# A minibinder against TsaE

The starting design was an 88-residue minibinder set against TsaE, a tRNA threonylcarbamoyladenosine biosynthesis protein from unclassified Candidatus Dependentiae. All structures and binding effects described here were predicted by computation, and none was measured.

Target sequence: MKKIYDNTICGIEENLGENLIDRLYQELKQTAVFALSGPLGAGKTTLVQGLLARAGITDSIQSPTYTYVIPYTAPDGTIFYHFDLYRLNSLEDFVYSGFDEYLFQPGSRALIEWPEIIKPLLTHDTCFIELDYESASSRRISAFCI

Starting binder sequence: MSKEEKEFEELVKELAEELAKHGVELTYDKEEATISVKILKPVKLTEKQKRVIRNKRMRIKRHLKKGNIKYALVLAVSLTIAVLAVLR

A model of the two together, with the target as the first chain:
């Protein structure tokens, strides 16, 4: 397990900071899955938006809470799957719906909000990113990769 | 044999032991890169269940042959989850 980020970011609601996005994006170029944990409103979707923008995706990014996953194709051909698993009822539902197959395709990356129920599948090639409030205007962000 | 290949064989052995508790034989043929599943209980699988299990077995084989051992590890766990769900 390798820690790649651990810092407090101020003003996250307006700007995540290019240093944070650039550092995480460099890791995402070689890591298949980013698992984003944190309370509602902590900045998970904002982080996804920043990473996808850095990949060259200009689409309007919204969390796919009701559809579980939305694919985006970057200009270089990389496919990014944005998951929101908040409404997922079970690991079995994830598996039988075939969503696990998106996690394991070469040439793709997964950005997963609310990953807790599928953690038994996140055993390799994954960065766990935790966002938490430190104040109304700041967040503690840490990232560990396996 | 690589470190990843040893990890895969160890994982499959652990999964086989767990599945055996539920009347399922899980076997791994290293030479053919094949995981086989035999459900020993008189359970009738739906067509969707058969398709999901077959697809996961085929994807594991594909990744093993391409040297994508880490993905094969994850799919072996996913296959086990799918098989156990049949028994509930």
């Amino acid at each position: 397990m390798k820690k790649i980020y651990d810092n407090t970011i101020c003003g996250i609601e307006e700007n995540l900071g290019e240093n944070l996005i650039d550092r995480l994006y460099q890791e995402l170029k070689q890591t298949a899955v980013f698992a984003l944990s944190g309370p509602l409103g902590a900045g998970k979707t904002t982080l996804v938006q920043g990473l996808l923008a850095r990949a060259g995706i200009t689409d309007s990014i919204q969390s796919p809470t009701y559809t579980y996953v939305i694919p985006y194709t970057a200009p270089d051909g990389t496919i990014f799957y944005h998951f929101d698993l908040y409404r997922l009822n079970s690991l079995e539902d994830f598996v039988y719906s075939g969503f696990d197959e998106y996690l394991f395709q070469p040439g793709s990356r997964a950005l997963i909000e609310w990953p807790e129920i599928i953690k038994p599948l996140l055993t390799h090639d994954t960065c766990f990113i935790e966002l938490d409030y430190e104040s109304a205007s700041s967040r503690r962000i840490s990232a560990f990769c396996i | 044999m690589s470190k990843e290949e040893k990890e895969f064989e160890e994982l499959v052995k652990e999964l086989a032991e767990e599945l055996a508790k539920h009347g399922v034989e899980l076997t791994y043929d290293k030479e053919e890169a094949t995981i086989s599943v035999k459900i020993l209980k008189p359970v009738k699988l739906t067509e969707k269940q058969k398709r999901v299990i077959r697809n996961k077995r085929m994807r594991i084989k594909r990744h093993l042959k391409k040297g994508n051992i880490k993905y094969a590890l994850v799919l072996a766990v996913s296959l086990t989850i799918a098989v156990l769900a049949v028994l509930r």

The binder met the target mainly through two helices. On helix 2, Q49 and V52 lay against target Y96, while K56 formed a salt bridge with target D100. Helix 3 ran from Y71 and V74, beside target F104, through S78, hydrogen-bonded to target D100, to I81, A82 and A85 along the target helix carrying L91, E92, V95 and Y96.

Every edit was made in the binder, and each variant was compared with its parent, the best design up to that point.

## The two ends of helix 3

For A85→L versus the parent, predicted binding favored the parent by a wide margin. A85 had rested against target Y96, and with leucine the complex could not be modelled reliably. The larger side chain may have lacked room.

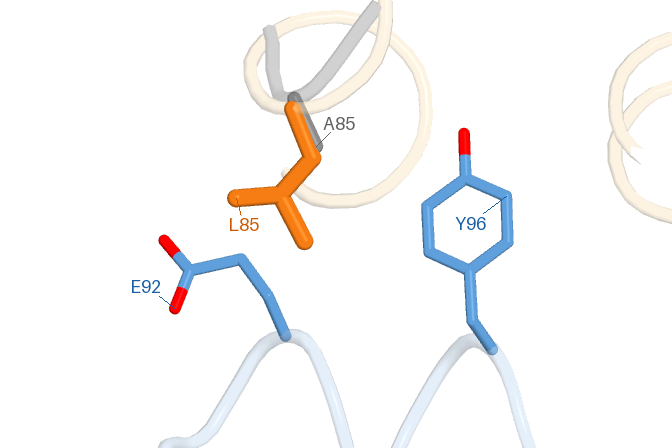
A85→L is overlaid on the parent's pose near target E92 and Y96, with the old side chain gray, the new one orange and target residues blue. Throughout, dashed lines are the polar contacts of just the one model drawn; a bond that most other predictions lack is treated as absent in the text.

Swapping in V74→L and A85→F gave a much weaker predicted binder. V74 had touched target F104 and L121, but the variant had no dependable placement. Both edits added bulk, so crowding was plausible at either site.

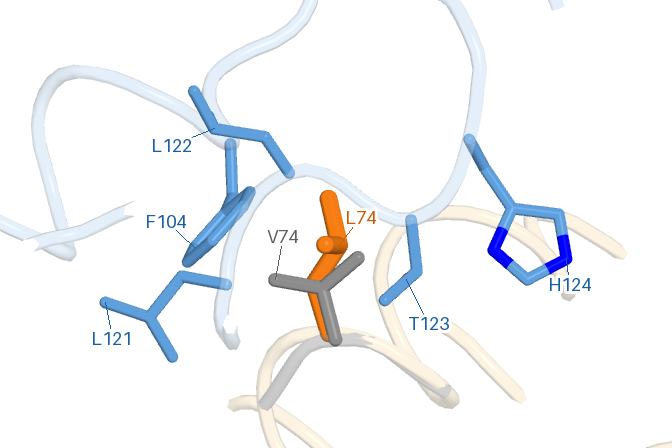
V74→L is overlaid on the parent's pose near target F104, L121 and H124.

The variant with I39→K, V74→K and A85→S had far lower predicted affinity, and its position on the target was also uncertain. I39, on strand 2, had made no lasting target contact. A lysine at 74 may have suited the nonpolar target F104 and L121 poorly, but the edits could not be separated.

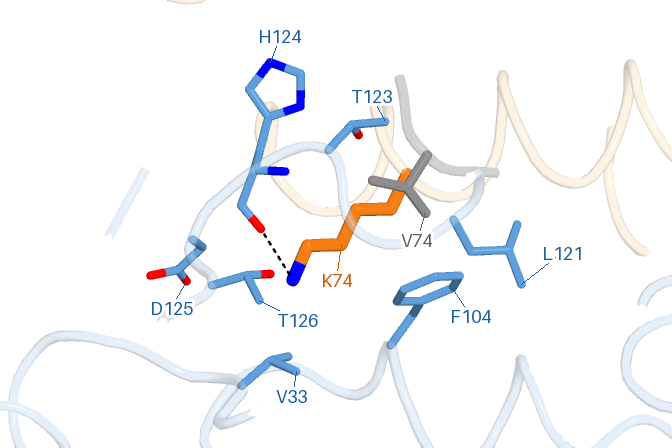
V74→K is shown with target F104, L121, H124 and D125.

The Y71→F variant, set against the parent, was predicted to bind much more weakly. Y71 had touched target A32 and F104 and hydrogen-bonded to target D125. F71 kept no regular contact, and the binder sat differently. Phenylalanine lacks only tyrosine's hydroxyl, which suggested that this polar tip helped set the pose.

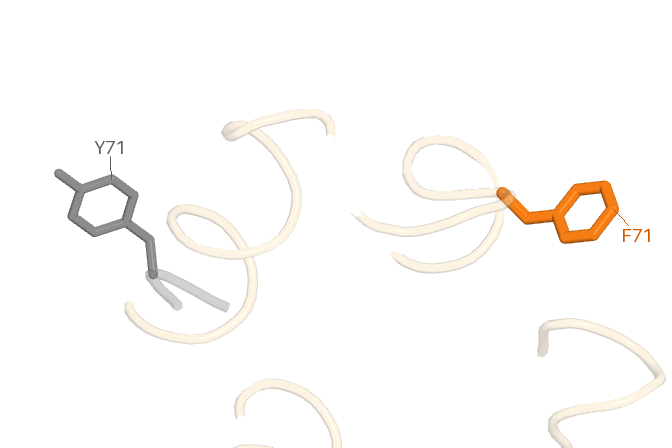
Y71→F is shown with the old binder overlaid on the new pose and no target residue close enough to draw.

When Y71→K, V74→T and I81→V were introduced, the modelled complex was tighter, and this variant became the parent. K71 still touched target F104 but traded the bond to target D125 for hydrogen bonds to the backbone of target E101 and L103. T74 kept target F104 and let go of L121, while V81 retained isoleucine's partners. Binder K56 gained a salt bridge with target E101, and K70 a backbone hydrogen bond to target H124. No single edit could yet take the credit.

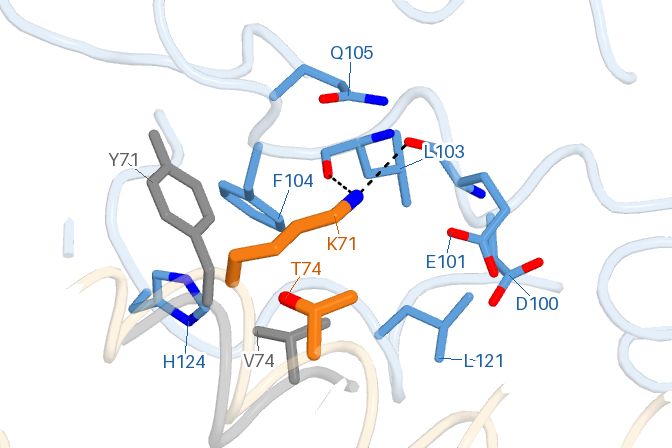
Y71→K and V74→T are shown with target E101, L103, F104 and L121.

With T74→V, V81→I and A85→L against the new parent, the predicted advantage lay heavily with the parent. No trustworthy arrangement emerged. The first two edits restored starting residues, so suspicion fell on leucine at 85, where alanine had now been touching target E92.

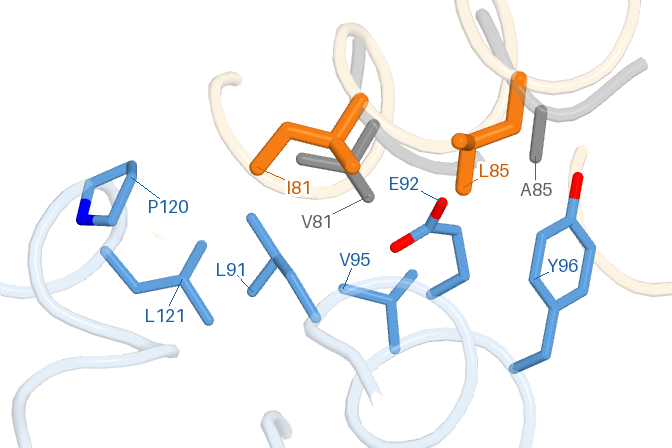
V81→I and A85→L are shown with target L91, E92, V95 and Y96.

Swapping in K71→Y and V81→I produced a stronger predicted binder, which was carried forward. Y71 hydrogen-bonded to the backbone of target E101 and spread across the target loop from L103 to P106. I81, one carbon larger than valine, added target L121 to its contacts with L91, E92 and V95. Either could have helped by covering more surface. This design differed from the start only by V74→T, so that edit accounted for the net predicted gain so far.

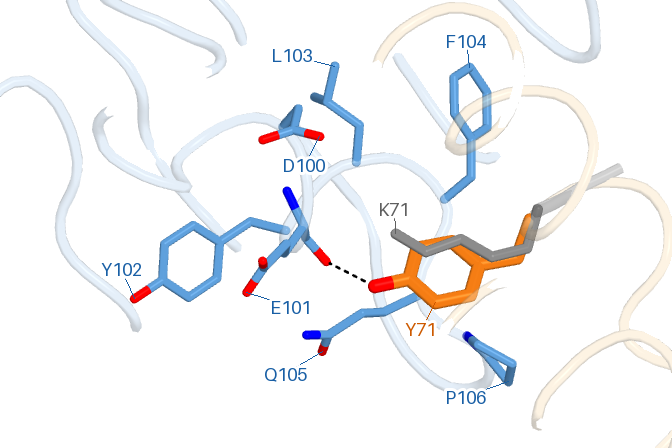
K71→Y is shown with target E101, L103, F104, Q105 and P106.

## Around target E101 and Y96

The R59→L variant had higher predicted affinity and became the parent. R59, on helix 2, had both touched target E101 and formed a salt bridge with it, whereas leucine kept only the touch. Exposed salt bridges often contribute little, because both charges must shed water, and binder K56 already paired with E101. A less flexible, helix-favoring leucine may therefore have served better.

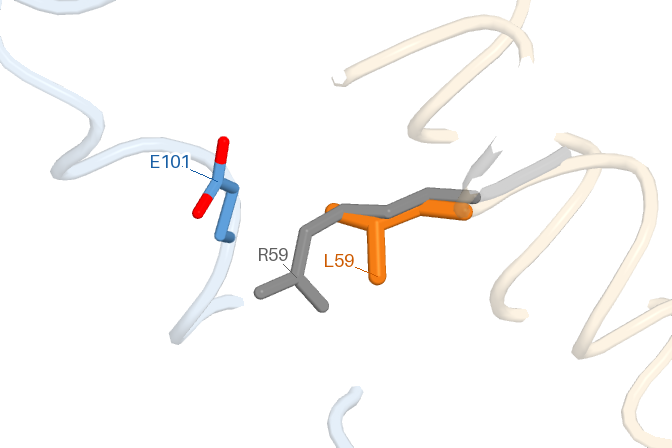
R59→L is shown with target E101.

The A85→L variant, set against this parent, was a much weaker binder in the prediction. Leucine reached target Y96 as well as E92, but binder K56 stopped leaning on target V95, and K70 lost its hold on target H124. The extra bulk probably disturbed the seating of the whole binder, so a local gain in contact came at a distant cost.

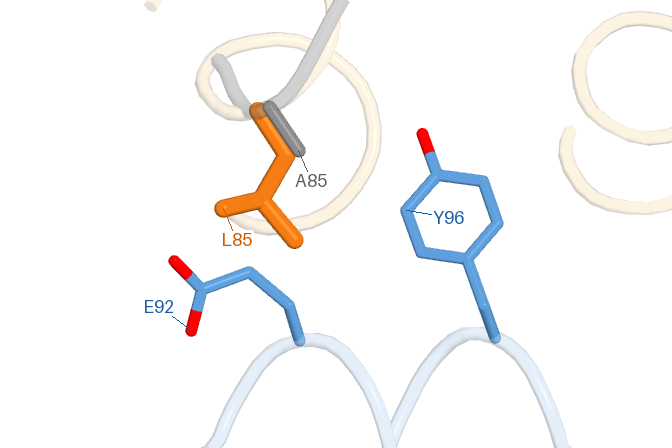
A85→L is shown with target E92 and Y96.

When Q49→I, L59→K and Y71→L were introduced, the modelled complex was far weaker. I49 still touched target Y96, and K59 formed a salt bridge with target E101 while K56 lost its own. L71 touched only target Q105, giving up tyrosine's hydrogen bond and broad coverage. That loss was a likely cause, though it was not isolated.

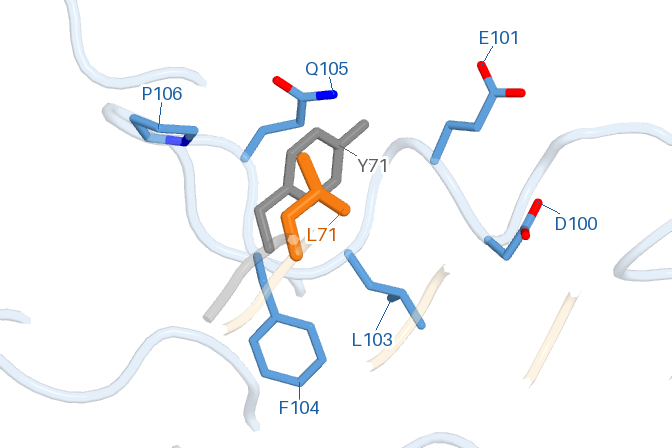
Y71→L is shown with target E101, F104, Q105 and P106.

For A82→L versus the parent, computed binding favored the parent. Leucine still touched target Y96, but the hydrogen bond from the binder's backbone to that tyrosine disappeared, as did K56's contacts with target V95. Alanine's small size probably let helix 3 come close enough for that bond.

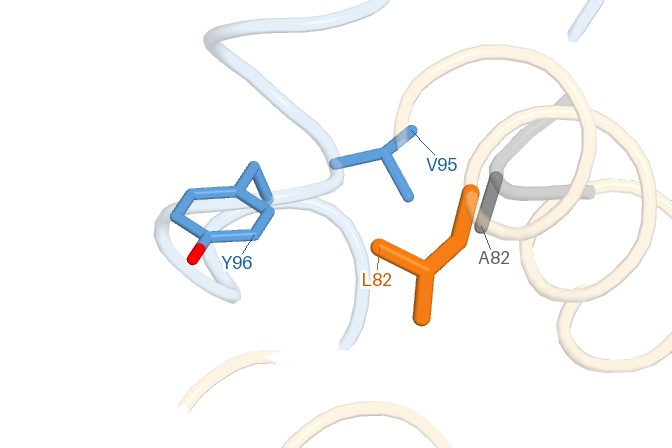
A82→L is shown with target V95 and Y96.

## The stretch of helix 3 near target F104

Swapping in T74→V and L75→F left predicted binding about the same, and the parent was retained. V74 regained target L121, and F75 touched target D100 and F104 where leucine had touched E101. Binder Y71 moved its hydrogen bond from target E101 back to D125, as in the starting design. This hinted that position 74 influenced how the tyrosine sat, and F75 may have offset the loss of threonine.

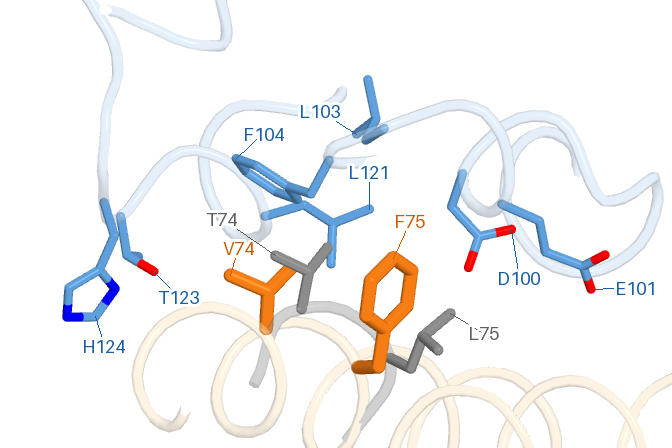
T74→V and L75→F are shown with target D100, E101, F104 and L121.

The A72→S variant had much lower predicted affinity. Neither residue touched the target consistently, yet the binder adopted a different pose, so direct contacts did not explain the result. Serine is more polar and less helix-favoring than alanine, and may have unsettled the binder's own structure.

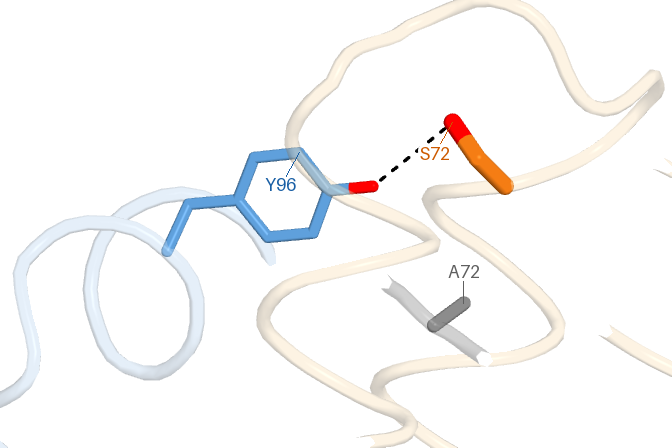
A72→S is shown near target Y96, with the old binder overlaid on the new pose.

## The patch around target L91, V95 and L121

The variant with K56→Q, I81→K and R88→E, set against the parent, was predicted to bind far more weakly. It could not be placed with any certainty. K56 had paired with target D100 and E101, and R88 with target E92, so the edits removed one complementary charge and reversed another. They also put a charge where I81 had met nonpolar target residues. Any of these could have been responsible.

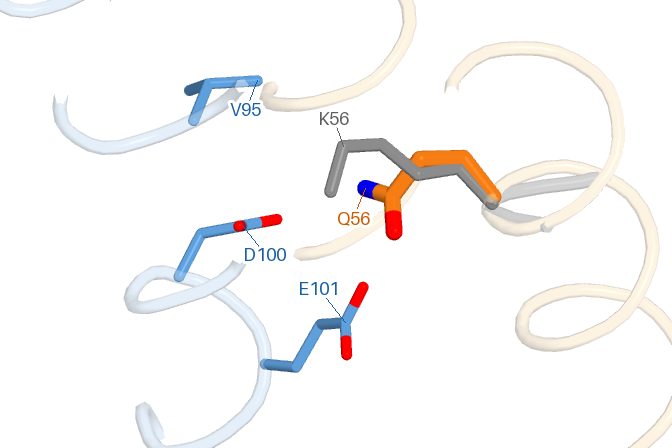
K56→Q is overlaid on the parent's pose near target V95, D100 and E101.

When L73→I, V77→P and I81→Y were introduced, the predicted complex was much looser. Position 73 lost its faint contact with target H124, and position 77 lost target L121. Y81 touched target L91, P120 and L121 but left E92 and V95. Proline lacks the backbone NH that a helix needs and may have distorted helix 3, although the tyrosine's bulk could also have mattered.

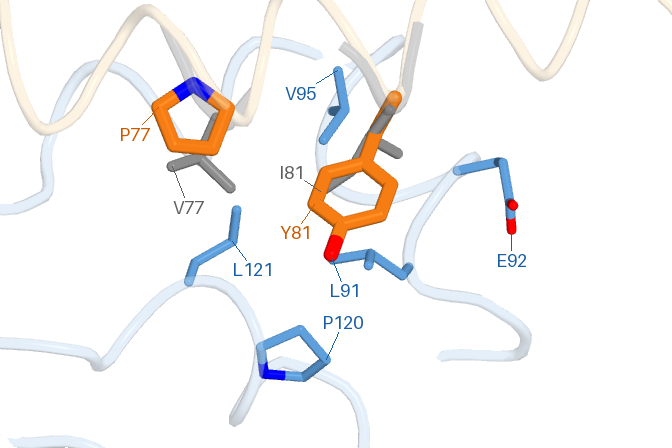
I81→Y and V77→P are shown with target L91, V95, P120 and L121.

With K56→M, I81→K and A82→L against the parent, the predicted advantage went strongly to the parent. No credible bound arrangement was found. Methionine could not reproduce K56's salt bridges, and lysine again faced the target's nonpolar patch. A82→L alone had cost less, implying that one or both of the other edits added to the loss.

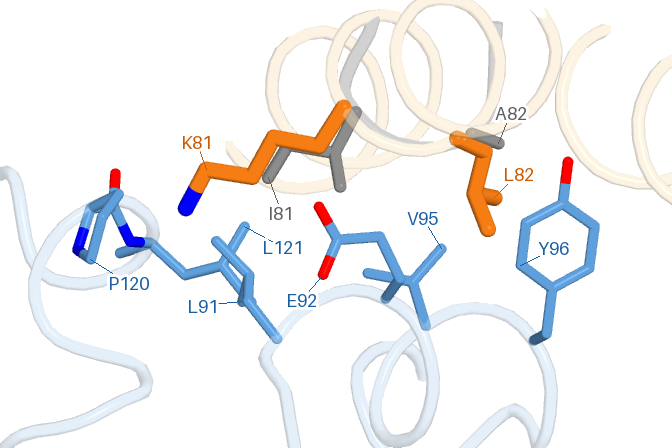
I81→K and A82→L are overlaid on the parent's pose near target L91, V95, Y96 and L121.

## What the target wants

The best design overall carried V74→T and R59→L. It was predicted to bind far better than the start, with a confidently modelled interface.

Final binder sequence: MSKEEKEFEELVKELAEELAKHGVELTYDKEEATISVKILKPVKLTEKQKRVIRNKRMLIKRHLKKGNIKYALTLAVSLTIAVLAVLR

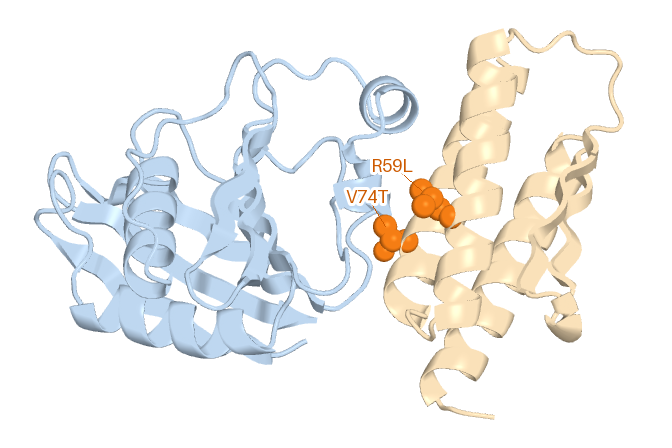
The final complex is shown with the target pale blue, the binder pale orange and the side chains that differ from the start as orange spheres.

The predictions favored a closely seated helix 3. Binder position 71 did best with tyrosine, which combined a hydrogen-bonding tip with a ring covering the target loop around F104. Lysine also hydrogen-bonded there, whereas variants with phenylalanine or leucine fared poorly. Threonine was preferred at 74, although valine with F75 was comparable. Small alanines suited 82 and 85, opposite target Y96 and E92, and leucine suited 59, beside target E101.

On less direct evidence, the predictions favored a branched nonpolar residue at 81 for target L91, V95 and L121, and positive charges at 56 and 88 for target D100, E101 and E92. Binder S78's hydrogen bond to target D100 persisted but was never tested.

The changes to avoid, by these predictions, were added bulk at 82 or 85, removal of the hydroxyl at 71, and serine at 72. Lysine at 74 or 81 and proline at 77 also looked unfavorable, though they appeared only alongside other edits.